Biochemist: How does a binder grip a surface where greasy side chains sit among charges and amides that need partners once water is displaced? That is the problem at this helix-and-strand site on a Bacillota protein containing a bacterial toxin 35 domain.

The target sequence is: MEVKKSNHHWEKLVPDKNWGKIKEMIIDVVQNGADIPYKSVSSRVKMVNGYLVQVTYKKLPDGTIRISDAWVK

The starting nanobody is: QVQLQESGGGLVQAGGSLRLSCAVSGSISSITLFGWYRQAPGKQREFVASISRSGYTKYRDSVKGRFTISRDNAKNTVYLQMNSLKPEDTAVYYCNATEAELQHWEIKGNYWGQGTQVTVSS

Here is the predicted structure of the unmutated complex.
Amino acid sequence: MEVKKSNHHWEKLVPDKNWGKIKEMIIDVVQNGADIPYKSVSSRVKMVNGYLVQVTYKKLPDGTIRISDAWVK
Amino acid sequence: QVQLQESGGGLVQAGGSLRLSCAVSGSISSITLFGWYRQAPGKQREFVASISRSGYTKYRDSVKGRFTISRDNAKNTVYLQMNSLKPEDTAVYYCNATEAELQHWEIKGNYWGQGTQVTVSS
Repeated sequence: MEVKKSNHHWEKLVPDKNWGKIKEMIIDVVQNGADIPYKSVSSRVKMVNGYLVQVTYKKLPDGTIRISDAWVK
Repeated sequence: QVQLQESGGGLVQAGGSLRLSCAVSGSISSITLFGWYRQAPGKQREFVASISRSGYTKYRDSVKGRFTISRDNAKNTVYLQMNSLKPEDTAVYYCNATEAELQHWEIKGNYWGQGTQVTVSS
């Protein structure tokens, strides 16, 4: 899961890198963010506590959303 | 399967208060995010507030300081306390629950209530 890479800048939002909180923020972006073009994949962005967060995901045939990557811009 | 039922809506004068409730039943252990949304006639549904399993809250800017989302895990109920109501808060308010499998970074389900009408008169 690429979300944990150091160049994804999660410490800006979650200084202790609590991955439970980060996952909850990512879910919020998927549910409440705006669609944005990004390469050949589905992506959404949302402003979270003063920082823009981008999430990429894939919608599976059964309706499940599989999150592939997320980062703080 | 999760069922959501909103209550507490009604007619209130500007400056007044209302408390919305969302009763949650079914298998709630996998719910990671509860939210309130609203939709006025002729407008798109918009985010109002959310609360995560860990208690992290987010608010639409126009309601910050006036609205408070909370949850009571013992009663399986999510609340929206709405103070200093304005006519522009008039809408149908919907409760939402998001089911996620965090071990696999998946969102499995997205559940909505039927809505409750809030009307704020000037």

Structural biologist: Every structure and binding outcome here is computed rather than measured. Numbering runs sequentially along each chain, not by an antibody scheme. Each variant edits the best binder so far, the parent.

Biochemist: In the binder's CDR2 loop, Ser54 hydrogen-bonds to target Glu24. In CDR3, Trp105 covers target Met1, Val3, Lys23, Ile26 and Ile67. Is the Ser54Leu, Trp105Thr variant going to bind worse?

Structural biologist: Yes, far worse in the prediction, with no reliable bound arrangement. Losing a hydroxyl or shrinking a hydrophobic side chain could each be responsible.

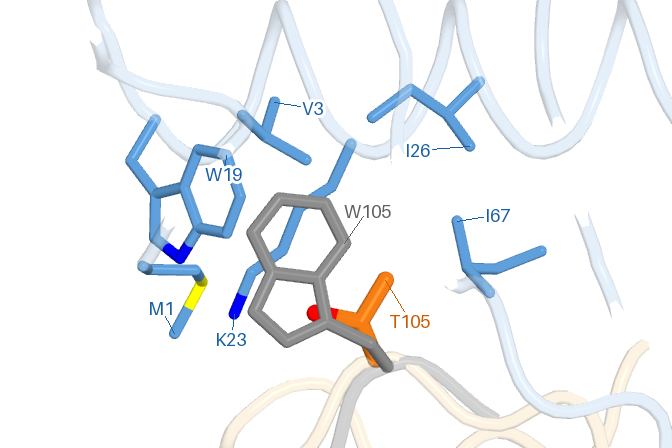
Trp105Thr, with the old side chain gray, the new one orange and target residues, including Val3, Ile26 and Ile67, blue. These views use one predicted model apiece and draw its polar contacts as dashes; a bond that most other predictions lack is treated as absent in the text.

Biochemist: CDR3's Leu102 rests against target Lys23 and Ile27. Before I order Leu102Ile, does it hurt binding?

Structural biologist: No, it's predicted to be essentially neutral, so the parent stays. Isoleucine keeps the packing and backbone hydrogen bond to Lys23 but loses Ile27, apparently at little cost.

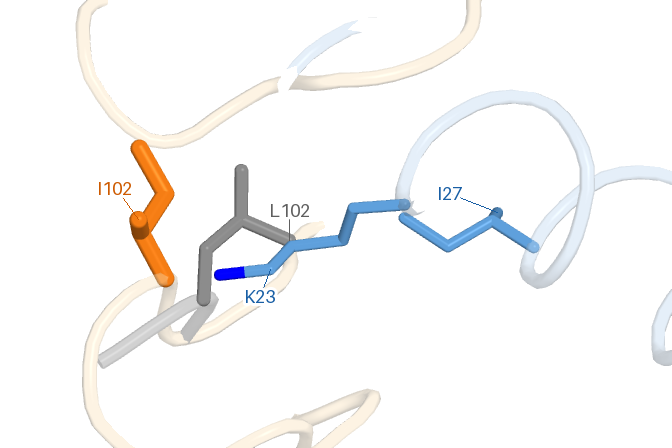
Leu102Ile beside target Lys23 and Ile27.

Biochemist: CDR2's Ser52 touches and hydrogen-bonds to target Glu24. Might Ser52His be expected to bind more poorly?

Structural biologist: Yes, much poorer binding is expected, and the nanobody cannot be placed with confidence. The ring may be too large for a spot where serine sits close to the helix.

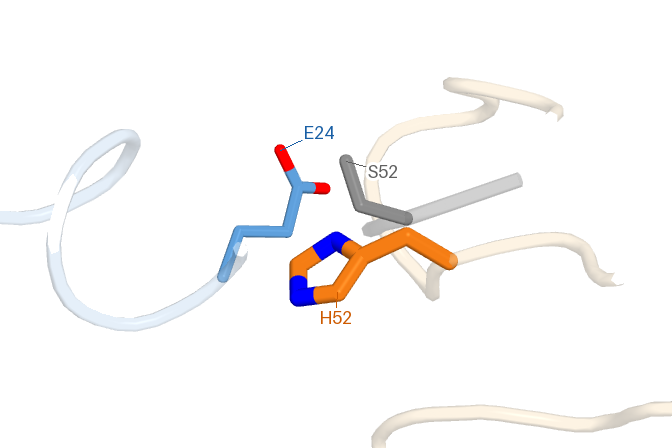
Ser52His beside target Glu24.

Biochemist: Besides covering its hydrophobic patch, binder Trp105 pairs backbone to backbone with target Ile67. Would Trp105Leu leave binding unaffected?

Structural biologist: No, predicted binding rises greatly, and this becomes the parent. Leucine keeps the same neighbors and backbone bond, although binder Leu33 loses target Ile27 and binder Phe47 loses target Asn32. The contacts don't explain the gain; perhaps leucine fits the patch more comfortably than a broad, rigid ring.

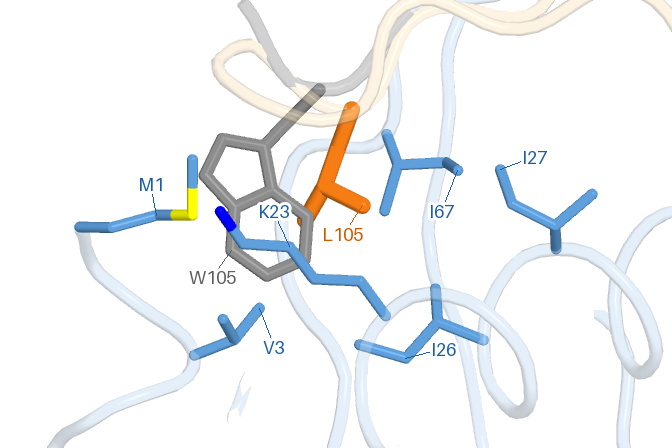
Trp105Leu among target Met1, Val3, Lys23, Ile26 and Ile67.

Biochemist: In CDR3, Ala100 touches target Ile27, while Glu106 lies against target Thr64 and forms a salt bridge with Arg66. Describe the change in predicted affinity from Ala100Gln with Glu106Asp.

Structural biologist: Predicted affinity falls steeply, and no convincing complex emerges. Glutamine may crowd the helix, or the shorter aspartate may struggle to reach the arginine.

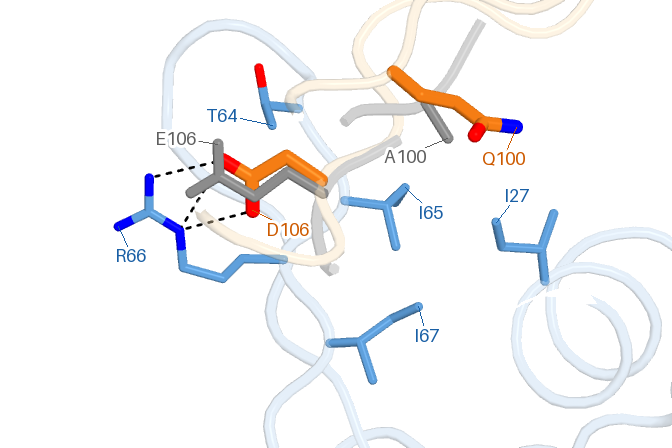
Glu106Asp and Ala100Gln near target Ile27, Thr64 and Arg66.

Biochemist: Binder Ser54 bonds to target Glu24 through both side chain and backbone. Is Ser54Gly going to bind worse?

Structural biologist: Yes, it is predicted to be worse. Only the backbone bond survives, suggesting that the hydroxyl is useful in this parent.

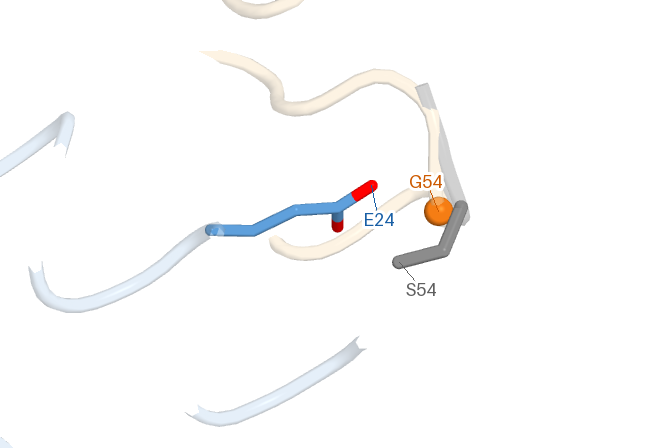
Ser54Gly beside target Glu24.

Biochemist: CDR2's Lys58 only grazes target Asn49, and binder Leu105 covers the hydrophobic patch. Before I order Lys58Tyr with Leu105Glu, do they hurt?

Structural biologist: Yes, modelled binding suffers. Tyr58 meets target Asp28 and Val48, and Glu105 forms a salt bridge with target Lys23, but it stops packing against Val3, Ile26 and Ile67. The new contacts probably cannot repay the lost hydrophobic burial, though neither edit is isolated.

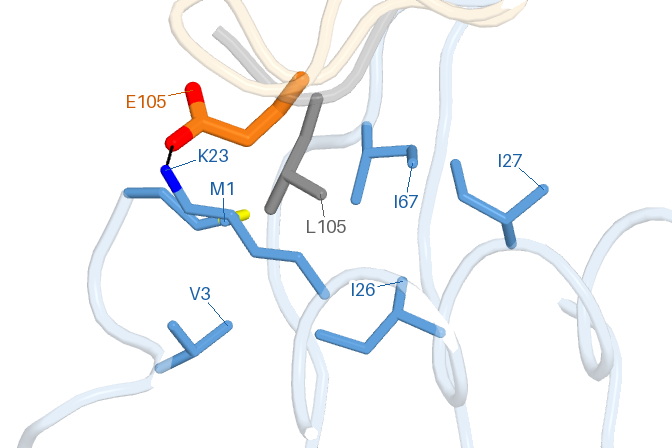
Leu105Glu among target Val3, Lys23, Ile26 and Ile67.

Biochemist: Binder Ser52 bonds to target Glu24, and binder Leu102 lies across target Lys23 and Ile27. Might Ser52His with Leu102Gly bind more poorly?

Structural biologist: Yes, far poorer binding is expected, with no dependable placement. Ser52His was damaging alone and may suffice here, so glycine's share is unknown.

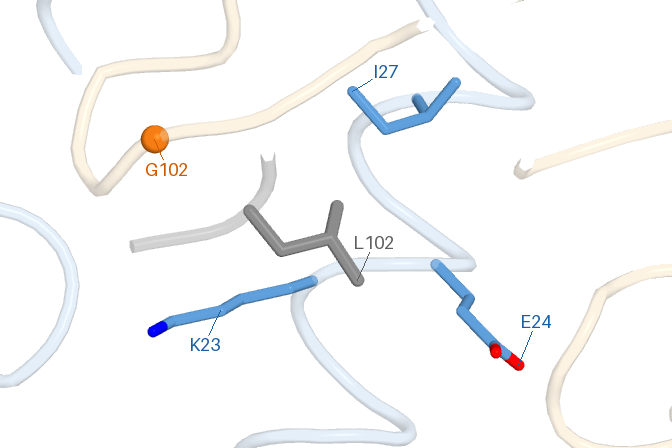
Leu102Gly, laid onto the parent's pose, near target Lys23, Glu24 and Ile27.

Biochemist: CDR1's Leu33 leans on target Asp28. Is it true that Leu33Tyr would leave binding unaffected?

Structural biologist: No, computed binding drops. Tyrosine touches target Glu24 instead, while binder Ser52 and Ala100 lose their packing against the helix. The larger ring may displace its neighbors.

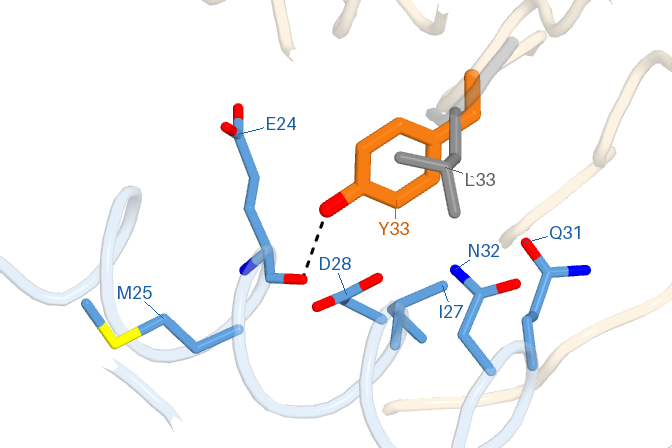
Leu33Tyr near target Glu24, Ile27 and Asp28.

Biochemist: Again binder Leu33 touches target Asp28, and binder Leu102 touches target Lys23 and Ile27. How does predicted affinity change with Leu33Phe and Leu102Glu?

Structural biologist: It falls sharply. Phe33 reaches target Glu24, Ile27 and Asp28, but Glu102 retains only its backbone bond, and binder Ala100 again loses Ile27. Either the ring's bulk or an acid replacing hydrophobic packing could be at fault.

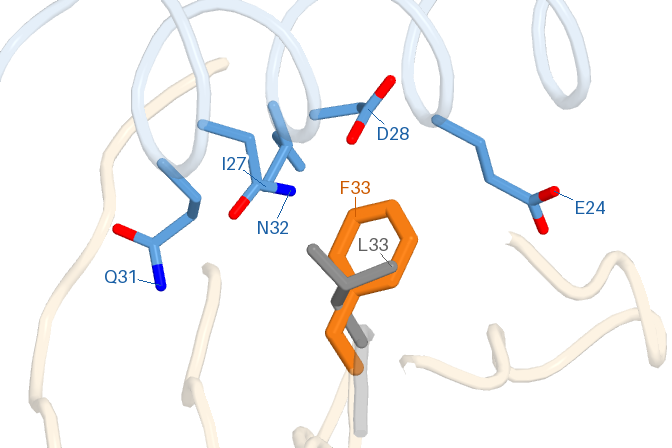
Leu33Phe near target Glu24, Ile27 and Asp28.

Biochemist: CDR2's Arg53 just brushes target Glu24, while binder Leu105 sits on its patch. Is the Arg53Leu, Leu105Tyr variant going to bind worse?

Structural biologist: Yes, far worse by prediction. Leu53 remains peripheral. Tyr105 keeps the backbone bond but gives up packing with target Val3, Ile26 and Ile67, and binder Leu102 loses its bond to target Lys23. I suspect the polar-tipped ring fits badly, although removing the arginine may also matter.

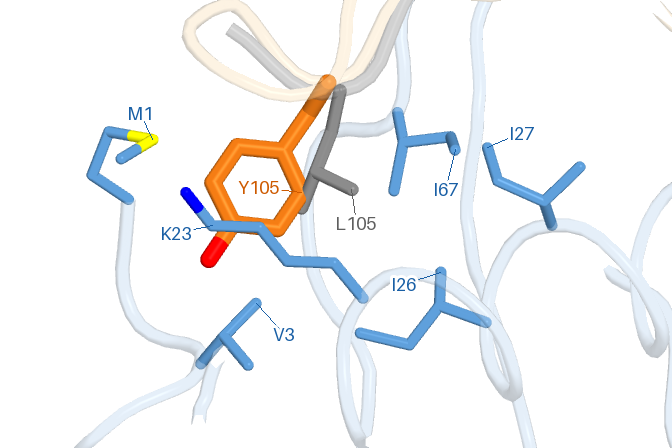
Leu105Tyr among target Met1, Val3, Lys23, Ile26 and Ile67.

Biochemist: CDR3's Ile107 touches target Ile27, Val30 and Gln31 and pairs with the backbone of Ile65. Binder Ser54 still holds target Glu24. Before I order Ser54Gly with Ile107Tyr, do they hurt?

Structural biologist: No, they're predicted to help, and both enter the parent. Tyr107 keeps those contacts and adds packing on Ile65. Binder residues 52 and 54 lose their bonds to Glu24, and binder Asn96 replaces Asn110 in bonding to target Gln31. Since Ser54Gly alone was unfavorable, tyrosine likely supplies the gain, perhaps by spanning helix and strand.

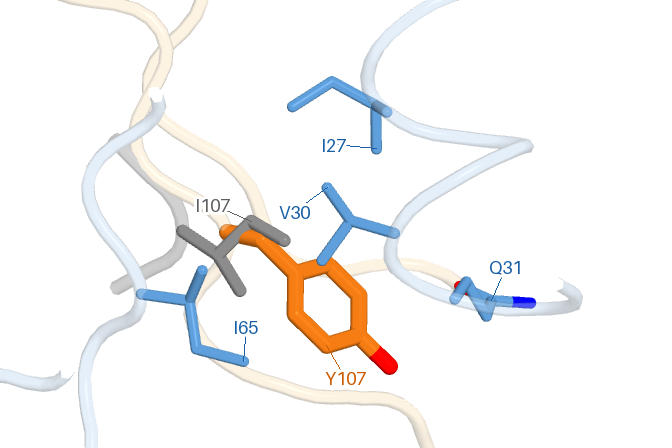
Ile107Tyr among target Ile27, Val30, Gln31 and Ile65.

Biochemist: CDR2's Tyr56 now rests on target Lys21, and binder Leu105 on target Met1, Trp19, Lys23, Ile26 and Ile67. Might Tyr56Thr with Leu105Arg bind more poorly?

Structural biologist: Yes, much poorer binding is expected, and the bound geometry is uncertain. Arginine would bring positive charge onto a greasy patch beside a lysine, a plausible cause, though the lost tyrosine ring may contribute.

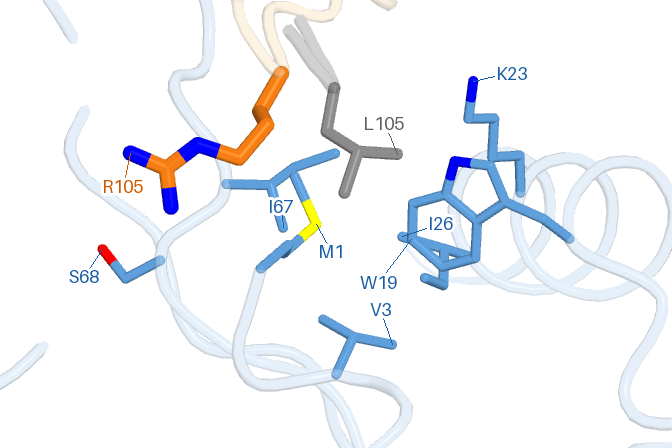
Leu105Arg among target Trp19, Lys23, Ile26 and Ile67.

Biochemist: Binder Ser52 now hardly reaches target Glu24, and CDR3's Thr98 touches and hydrogen-bonds to target Gln31. Would Ser52Asn with Thr98Glu leave binding unaffected?

Structural biologist: No, predicted binding drops a long way. Asn52 gains a bond to Glu24, but Glu98 leaves Gln31 for target Ile27, and binder Asn96 and Leu102 lose their hydrogen bonds to the target. A carboxylate against isoleucine may pay heavily for shedding water, but the edits aren't separated.

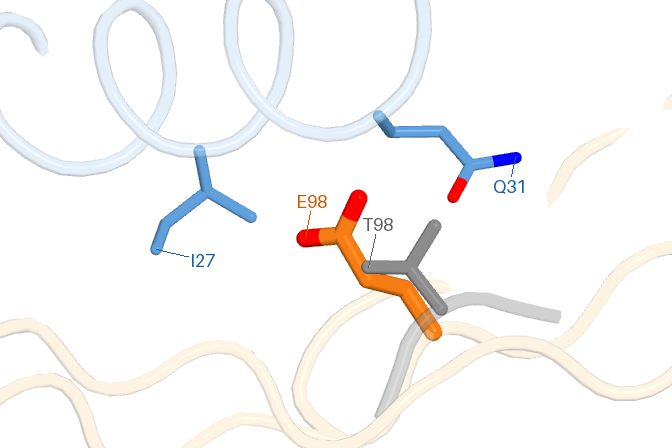
Thr98Glu beside target Ile27 and Gln31.

Biochemist: Binder Lys58 has no consistent partner, while binder Thr98 holds target Gln31. Describe the change in predicted affinity from Lys58Thr with Thr98Val.

Structural biologist: Predicted affinity rises, and both edits carry forward. Thr58 hydrogen-bonds to target Lys46, Val98 packs against Gln31 without bonding, and binder Thr32 and Leu33 gain helix contacts. Valine preserves threonine's branched shape and may be easier to bury; removing a positive charge near Lys46 could also help.

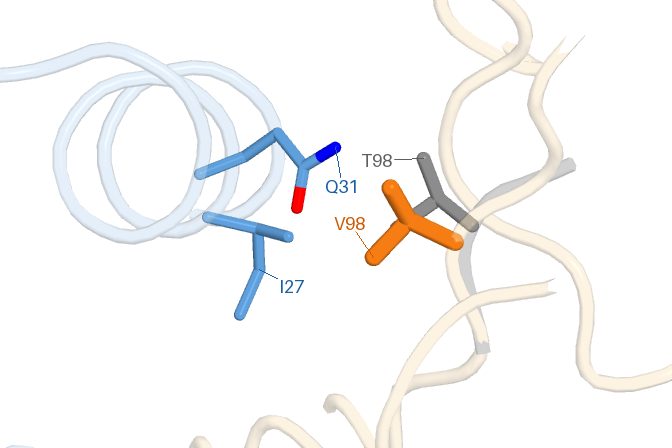
Thr98Val beside target Ile27 and Gln31.

Biochemist: Binder Thr58 bonds to target Lys46, and binder Tyr107 touches target Ile27, Val30, Gln31 and Ile65, now also hydrogen-bonding to Gln31. Is Thr58Asn with Tyr107Ile going to bind worse?

Structural biologist: No, about equally in the prediction, so the parent stands. Asn58 bonds to both target Asp28 and Lys46, while Ile107 keeps Ile27, Val30 and the backbone pairing. The changes may offset each other, or tyrosine may matter less in this background.

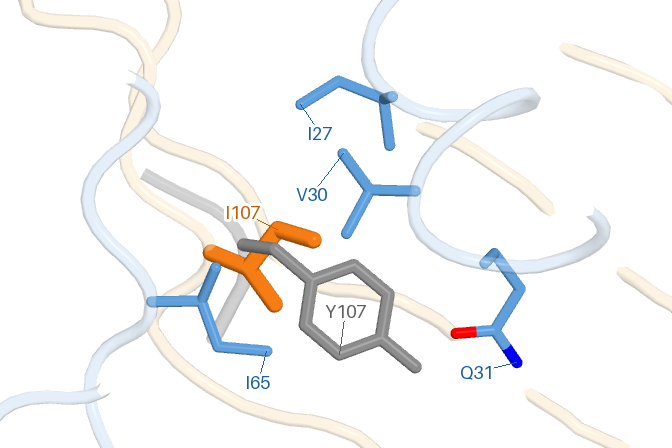
Tyr107Ile among target Ile27, Val30, Gln31 and Ile65.

Biochemist: CDR2's Gly55 skims target Glu24, and CDR3's Lys108 lies against target Thr64. Before I order Gly55Tyr with Lys108Pro, do they hurt?

Structural biologist: Yes, predicted binding suffers badly, with no trustworthy complex. Proline may distort the stretch that pairs with the target strand, or CDR2 may need glycine's flexibility to turn.

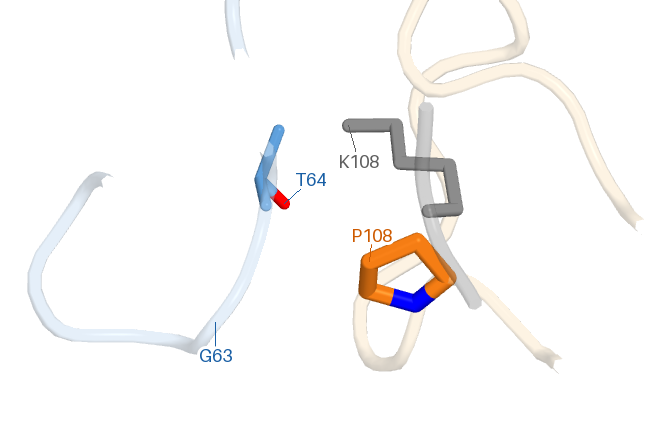
Lys108Pro, laid onto the parent's pose, near target Gly63 and Thr64.

Biochemist: CDR1's Thr32 touches target Glu24 and Ile27, and binder Tyr107 spans the target's helix and strand. Might Thr32Val with Tyr107Glu bind more poorly?

Structural biologist: Yes, far poorer binding is expected, and no clear binding mode emerges. Charge against target Ile27, Val30 and Ile65 seems the likelier cause, though valine's effect is unknown.

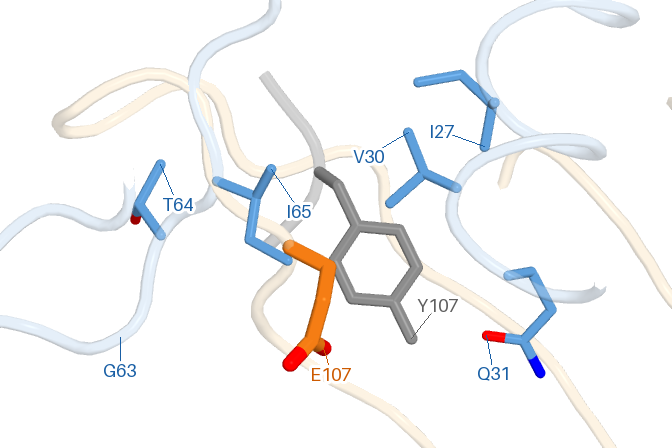
Tyr107Glu, laid onto the parent's pose, near target Ile27, Val30, Gln31 and Ile65.

Biochemist: Binder Thr58 has that hydrogen bond to target Lys46. Is it true that Thr58Ala would leave binding unaffected?

Structural biologist: Yes, predicted binding is essentially unaffected, and the parent is kept. Alanine only grazes target Asp28 and Lys46, so the bond appears dispensable. The earlier gain may owe more to Val98 or to removing Lys58.

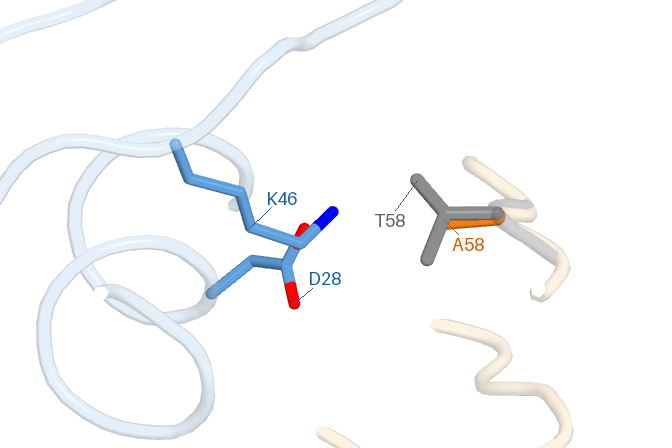
Thr58Ala near target Asp28 and Lys46.

Biochemist: Which design comes out best overall?

Structural biologist: The one carrying Ser54Gly, Lys58Thr, Thr98Val, Trp105Leu and Ile107Tyr. It is predicted to bind far better than the start, with a confidently modelled interface.

Its sequence is: QVQLQESGGGLVQAGGSLRLSCAVSGSISSITLFGWYRQAPGKQREFVASISRGGYTTYRDSVKGRFTISRDNAKNTVYLQMNSLKPEDTAVYYCNAVEAELQHLEYKGNYWGQGTQVTVSS

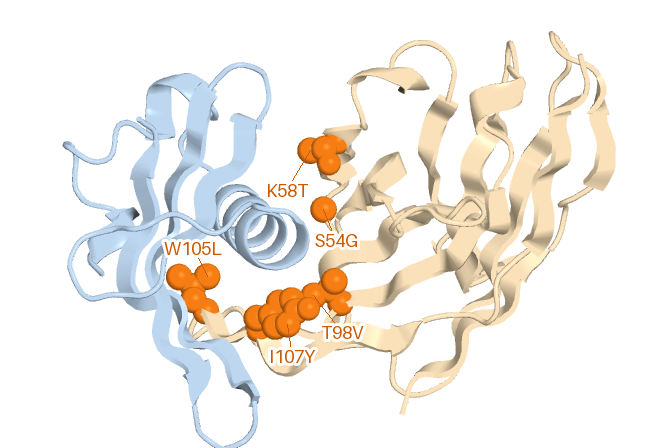
The whole final complex, with the target pale blue, the binder pale orange and side chains that differ from the start as orange spheres.

Biochemist: So what does this target want from a binder?

Structural biologist: The predictions favor a CDR3 that pairs its backbone with target Ile65 and Ile67 while covering the adjacent hydrophobic surface. On the binder, that means leucine at 105, tyrosine or isoleucine at 107, and leucine or isoleucine at 102. Binder Glu106 reaches target Arg66, and compact Ala100 and Val98 sit against target Ile27 and Gln31.

Along the helix's polar side, they favor modest size in the binder: serine over histidine at 52, and leucine over an aromatic ring at 33. Position 58 accepts threonine or alanine, whereas glycine at 54 is favored only in company with another edit.

They argue against charge at binder positions 98, 102, 105 and 107, tyrosine at 105, and proline beside the paired backbone, although these warnings all come from double edits. Extra hydrogen bonds and salt bridges do not reliably improve predicted binding, especially when hydrophobic packing is lost alongside them.